The starting design is a 117-residue nanobody set against a largely helical face of holo-[acyl-carrier-protein] synthase from Myxococcia. All structures and outcomes described here are computed predictions, and none has been tested experimentally.

Target sequence: MRGIGTDIVDVRRLSRSMRRQASFVEMVFSENERRFCDAQPRPDRHYAARFAAKEAFLKALGMGVFGGVALREIEVVREPGGASLLRLGPTAAAALRQAGGDHPLLSLSHQREMALAFVVVP

Starting design: QVQLQESGGGLVQPGGSLRLSCAASGSISSDSQVGWYRQAPGKQREPVAISDGAGRPGYAEPVKGRFTISRDNAQNKVYLQMNSLKPEDTAVYYCWLLDFSSFSLSWGQGTQVTVSS

Computed backbone of the complex, before any changes:
Amino acid sequence: MRGIGTDIVDVRRLSRSMRRQASFVEMVFSENERRFCDAQPRPDRHYAARFAAKEAFLKALGMGVFGGVALREIEVVREPGGASLLRLGPTAAAALRQAGGDHPLLSLSHQREMALAFVVVP
Amino acid sequence: QVQLQESGGGLVQPGGSLRLSCAASGSISSDSQVGWYRQAPGKQREPVAISDGAGRPGYAEPVKGRFTISRDNAQNKVYLQMNSLKPEDTAVYYCWLLDFSSFSLSWGQGTQVTVSS
Repeated sequence: MRGIGTDIVDVRRLSRSMRRQASFVEMVFSENERRFCDAQPRPDRHYAARFAAKEAFLKALGMGVFGGVALREIEVVREPGGASLLRLGPTAAAALRQAGGDHPLLSLSHQREMALAFVVVP
Repeated sequence: QVQLQESGGGLVQPGGSLRLSCAASGSISSDSQVGWYRQAPGKQREPVAISDGAGRPGYAEPVKGRFTISRDNAQNKVYLQMNSLKPEDTAVYYCWLLDFSSFSLSWGQGTQVTVSS
């Protein structure tokens, strides 16, 4: 196991920042992520979970691998059947390989106005 | 929300160097990413360099080995040292700061870099 990371995100605080700045949303979230989240009854919960996932992934790599990874490259994807997975852009994938890691594992949860992500890099 | 102001742009010959500076109006916390984007005429804005809270850098492929990002959290400054400049580096360069603790993204107003003989 190469690393483990967790993160908890306050949904309301993230939602306020997203409302203030469209550029924040575009910089942090991929087009696919935005499309999925905006289609949900509570978009802000899904955005918060994805932000937490990106942070958890970077923490799992120790941030010391290549801390310059753009957050939108760390993409949360919903599979048929409801599973959530991480899909990595080129810079994020290179950082994973440099750390000696493979196929990150992701678990998401939320309760009330809190979203949590847990990432394992085997 | 932190305000950012770039400086250090200008006209330079191919092969020359420039150092861009970005002054922040408030603290740059260790729980943040800072970086530079650029936008050439008629093109979309593209990433150039990123520095994490520990000062670890990441670079876009076109600038690797030529550009160096650094940050001075104590003085609230971010720098981009640009060496071996090429005409294709001509763009408006924007400083940005993303603070994870507040979910805040700040952009500077941009500074023009022109590489021409």

Residues are numbered sequentially along each chain, not by an antibody scheme. The binder's CDR3 lays L98, F100, F103 and L105 across a mostly nonpolar patch that includes target L14, F24, F51 and L71. Framework residues Y37, W96 and W107 gather around target M27, while CDR1 and CDR2 meet the target loop running from G62 to V69. Each variant is made from, and compared with, the best design so far, called the parent.

The first variant carries L105S in CDR3, where the leucine lies against target S23, F24 and M27. When it comes to this mutation, predicted binding gets worse. Serine keeps the backbone hydrogen bond to target Q21 and adds another, but loses S23 and M27, and binder W107 loses its bond to S23. The new polar contact probably cannot replace the leucine's nonpolar cover.

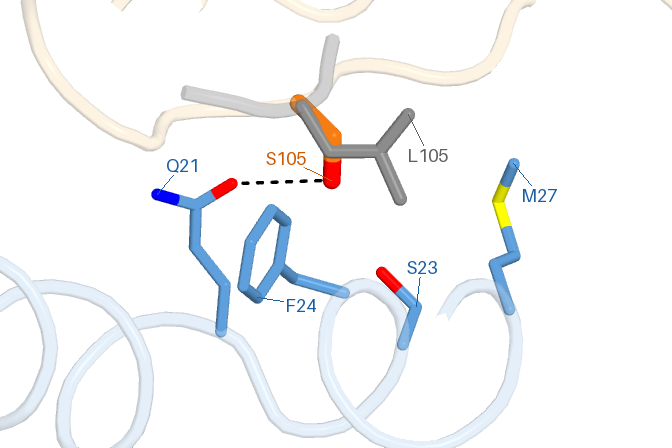
L105S beside target Q21, S23, F24 and M27, with the old side chain in gray, the new one in orange and target residues in blue. Throughout, dashed lines are the polar contacts of just the one model drawn; the text counts only contacts that most of the models share.

S101D and S106I are made together in CDR3. S101 bonds to target R13 through its backbone, and S106 has no stable target contact. The pair likely makes the binder neither tighter nor looser, and the parent is retained. D101 keeps the backbone bond, which needs no particular side chain, and I106 only grazes target Q21.

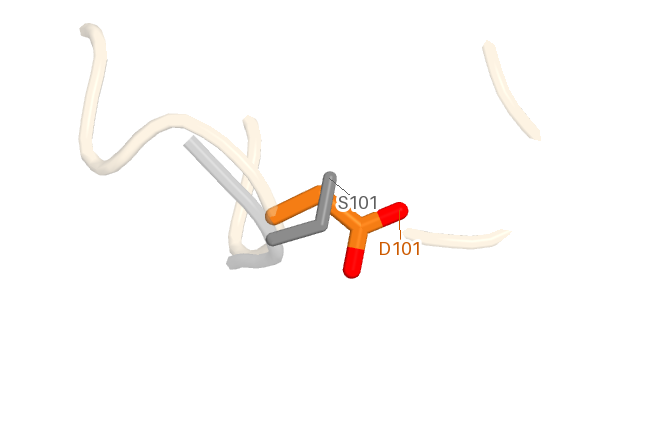
S101D, with no target residue near enough to be drawn.

W96I shrinks a CDR3 residue that rests on target M27. Predicted binding after this mutation is worse than that of the parent. Isoleucine makes no lasting contact, and the bond from binder W107 to target S23 disappears. The broad tryptophan ring may be needed both to reach the methionine and to support neighboring binder residues.

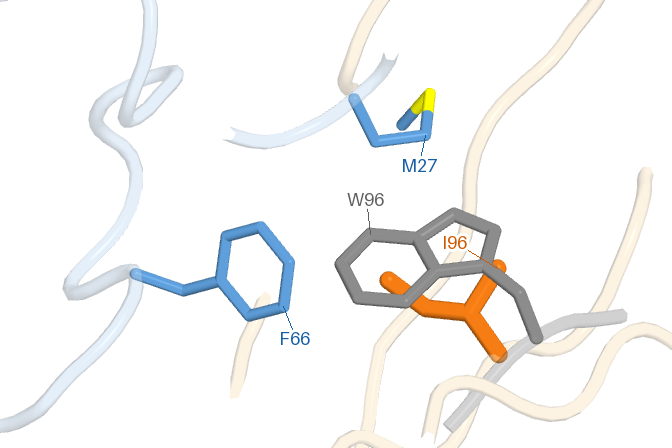
W96I with target M27 and F66.

L98Y replaces a CDR3 leucine that touches target F24. Upon this mutation, the complex is predicted to form far less readily. The variant cannot be placed reliably on the target, so its contacts are unknown. A plausible cause is that the larger, hydroxyl-bearing ring does not fit this nonpolar site.

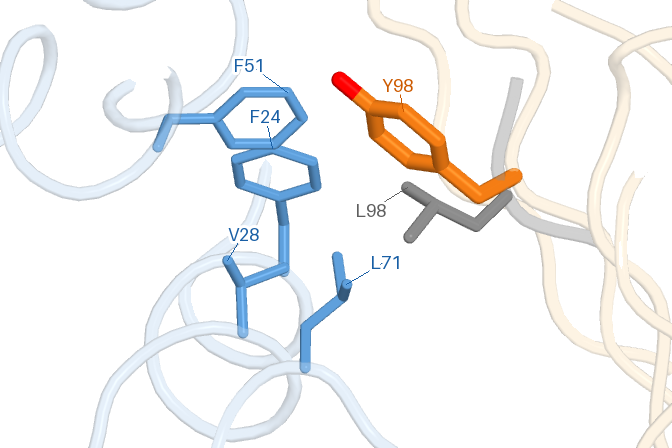
L98Y laid onto the parent's pose, with target F24, V28, F51 and L71.

Q33W alters a CDR1 glutamine that hydrogen-bonds to the backbone of target V69. Computed against the parent, the outcome is strongly negative for binding. No dependable binding arrangement emerges, perhaps because a rigid indole is too bulky to sit beside the target loop.

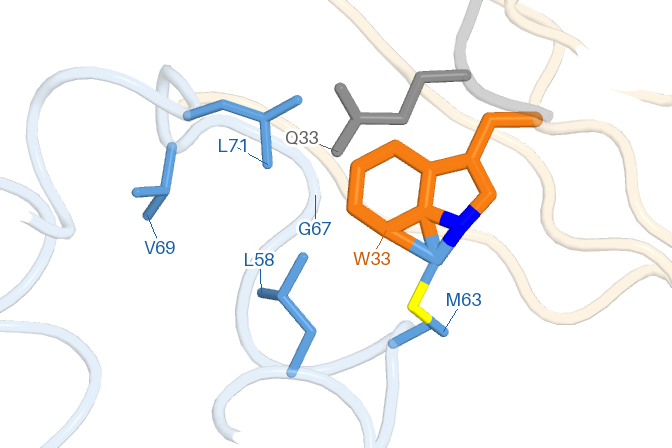
Q33W with target L58, M63, G67, V69 and L71.

G53F adds an aromatic ring at a CDR2 position with no stable target contact. With this mutation, modelled binding gets better, and the variant becomes the parent. F53 makes no persistent contact either, so the contacts do not explain the gain.

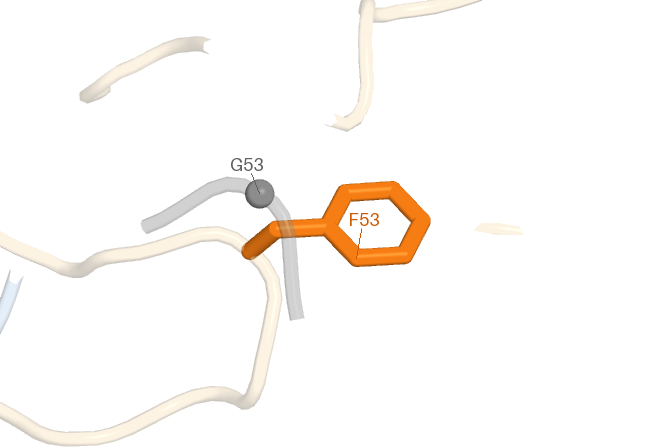
G53F, with no target residue within drawing distance.

F103I changes the CDR3 residue that sits among target V9, R13, L14, F24 and F51. It likely makes the nanobody a tighter binder than the parent and is carried forward with G53F. Isoleucine gives up V9 but keeps the others, along with the backbone bond to target S17. Elsewhere, binder F53 now meets target L58 and K59, and binder R56 bonds to the L58 backbone. The smaller side chain may let the binder settle so that CDR2 engages more fully.

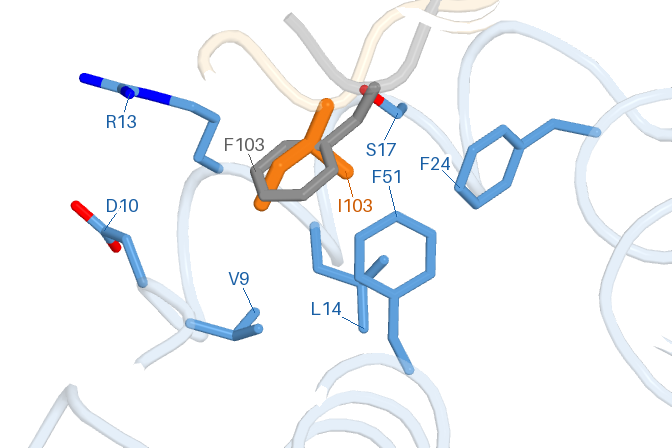
F103I among target V9, R13, L14, S17, F24 and F51.

S32N affects a CDR1 serine that has no regular partner on the target. Binding after the mutation is expected to be worse than that of the parent. Asparagine finds no partner either, and binder F53 leaves target L58 and K59. A small loop shift may be responsible, costing more than is gained as binder D31 moves away from the like-charged target E55.

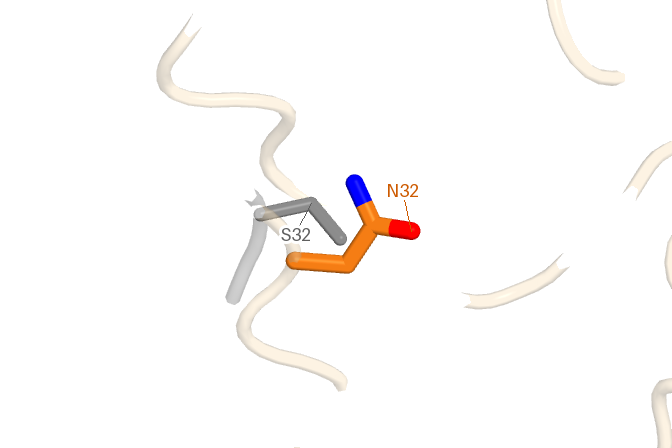
S32N, with no target residue close enough to appear.

The next variant combines P57Y in CDR2 with L105N in CDR3. P57 makes backbone hydrogen bonds with target G67 and G68, while L105 covers target F24 and M27 and bonds to Q21. Upon these mutations, the modelled complex forms much less readily. Its geometry is too uncertain to assign contacts. Losing the proline's rigidity or the leucine's nonpolar surface could each matter, and the two cannot be separated here.

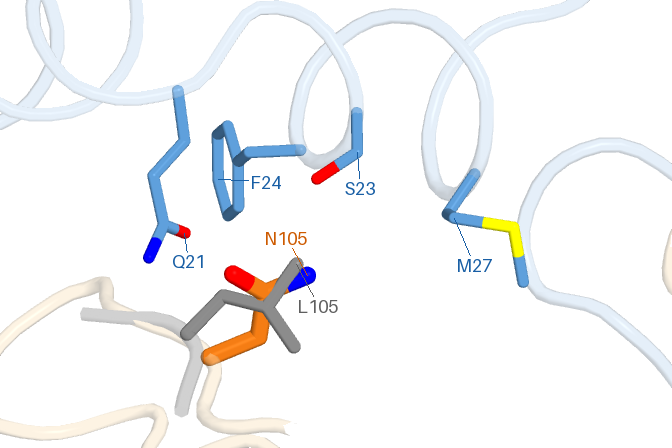
L105N with target Q21, S23, F24 and M27.

I103Y puts a ring back where isoleucine contacts target R13, L14, F24 and F51. Relative to the parent, the computed outcome is negative for binding. Tyrosine reaches target V9 and bonds to the D10 backbone, but loses F24. Binder F53 and R56 also give up the contacts they gained with F103I, which supports the idea that a compact residue here helps CDR2 to seat.

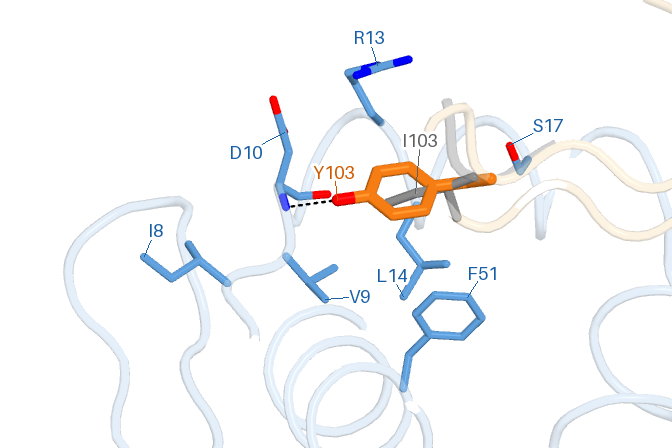
I103Y with target V9, D10, R13, L14 and F51.

G58A adds a methyl group to a CDR2 glycine that skims target G67 and G68. When it comes to this change, predicted binding gets worse. Alanine rests against G68, but binder F53 loses target L58 and K59, and binder R56 loses its bond to L58. The methyl may push CDR2 out of its better position.

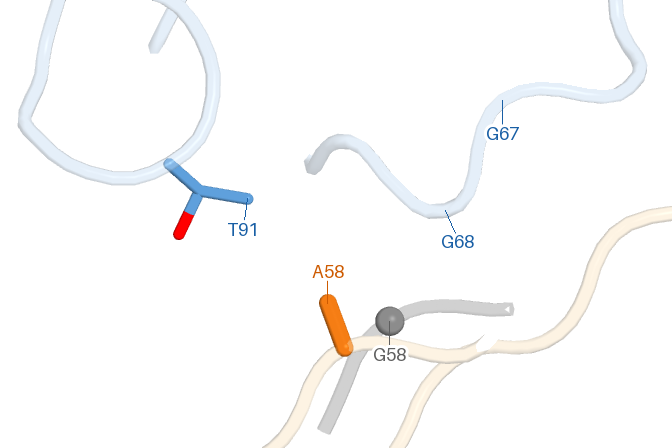
G58A near target G67, G68 and T91.

F100L removes the CDR3 ring that spans target F51, E55 and L71. It likely makes the nanobody a looser binder than the parent. Leucine retains only E55, and binder F53 and R56 again let go of target L58. The smaller side chain appears unable to reach the two hydrophobic partners.

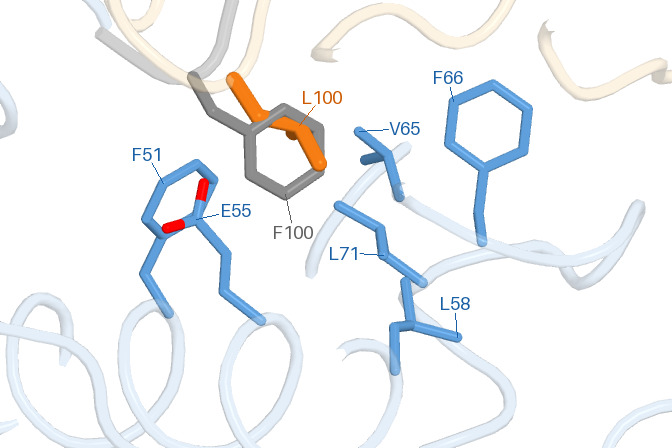
F100L with target F51, E55, L58, V65, F66 and L71.

F100K places a positive charge at the same site, in place of the ring touching target F51, E55 and L71. Predicted binding after this mutation is far worse than that of the parent. Lysine forms a salt bridge with target D7 and still touches E55, but F51 and L71 are lost, as is the bond from binder Q33 to target V69. The salt bridge probably cannot pay for bringing a charge into a partly hydrophobic site.

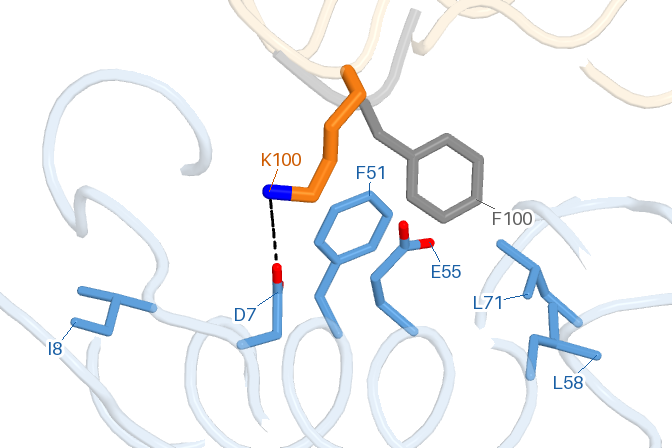
F100K with target D7, F51, E55 and L71.

D31N in CDR1 is paired with G58S in CDR2. In the parent, D31 lies near the similarly negative target E55, and G58 lightly brushes target G67 and G68. Upon these mutations, the complex is expected to form about as readily as before, so the parent stays. N31 hydrogen-bonds to E55 and S58 to the G68 backbone, while binder F53 and R56 lose their hold on target L58. These gains and losses may cancel.

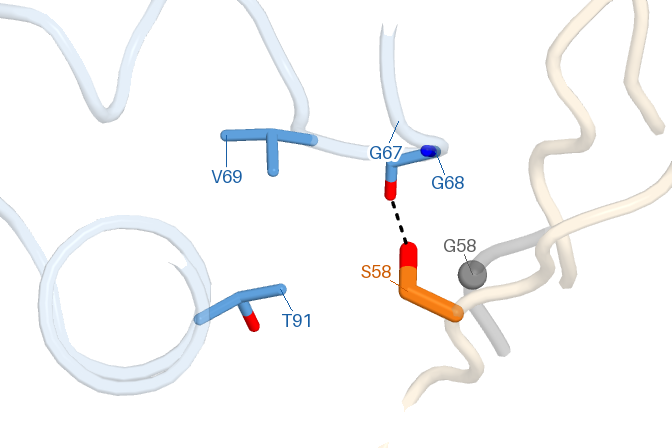
G58S beside target G67, G68, V69 and T91.

D31N is next paired with Q33M, changing both the aspartate near target E55 and the glutamine that bonds to target V69 and touches L71. Computed against the parent, the outcome is positive for binding, and both mutations are kept. N31 only grazes E55, and M33 lies against L71 without the hydrogen bond. Binder P47 gains target V69 and binder R56 gains target L61, though some other CDR2 contacts lapse. Relief of charge repulsion and a better nonpolar match may both contribute, but neither mutation is tested alone.

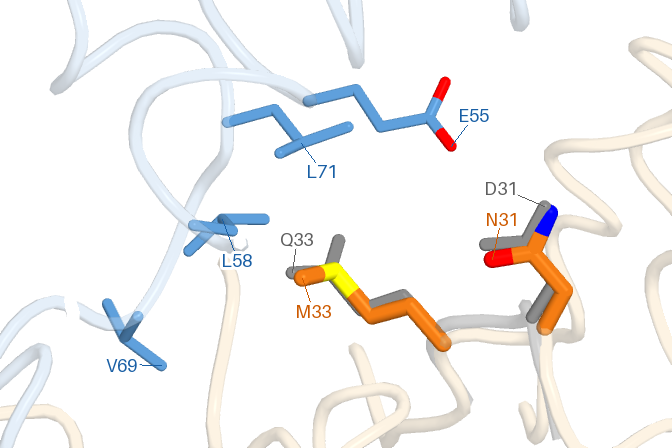
Q33M and D31N with target E55, L58, V69 and L71.

F100L is made again on this new parent, where the ring still touches target F51, E55 and L71. In this setting, predicted binding gets far worse. Leucine once more keeps only E55, and binder L98 also loses target F51. The ring therefore seems to help hold the neighboring hydrophobic contacts together.

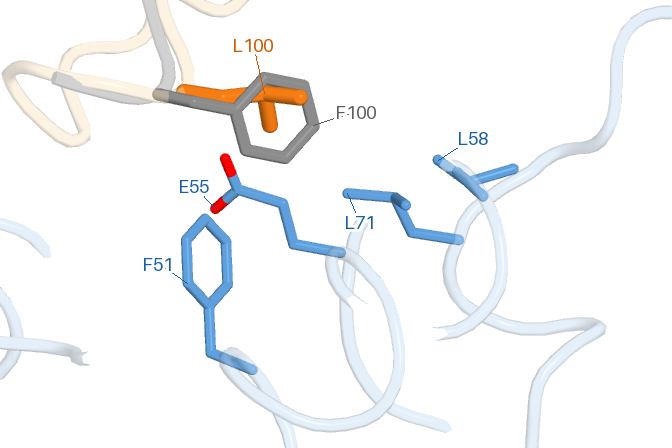
F100L with target F51, E55, L58 and L71.

The best design overall carries D31N, Q33M, G53F and F103I. It is predicted to bind far better than the starting design, and its interface is modelled with confidence.

Final design: QVQLQESGGGLVQPGGSLRLSCAASGSISSNSMVGWYRQAPGKQREPVAISDFAGRPGYAEPVKGRFTISRDNAQNKVYLQMNSLKPEDTAVYYCWLLDFSSISLSWGQGTQVTVSS

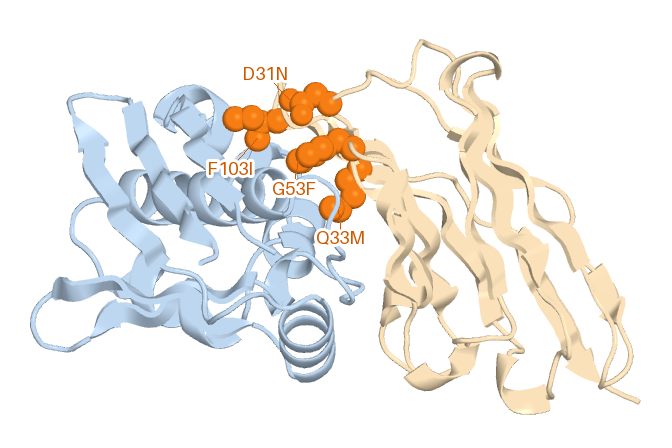
The final complex, with the target in pale blue, the binder in pale orange and side chains that differ from the start as orange spheres.

Against this target, the predictions favor a hydrophobic CDR3 with closely matched side-chain sizes. That means leucine at binder position 98 against target F24 and F51, phenylalanine at 100 spanning target F51 and L71, and isoleucine in preference to a ring at 103. Binder W96 and L105, with Y37 and W107, cover target M27, while the CDR3 backbone bonds to target R13, S17 and Q21.

Outside CDR3, the predictions favor neutral asparagine at binder position 31 together with flexible methionine at 33. In CDR2 they favor phenylalanine at 53 and a seating that lets F53 and R56 reach target L58, which glycine at binder position 58 preserves. They disfavor bulky rings at 33 and 98, leucine or lysine at 100, isoleucine at 96 and a small polar residue at 105. In these variants, an added hydrogen bond or salt bridge brings no predicted gain when it comes at the cost of nonpolar contact.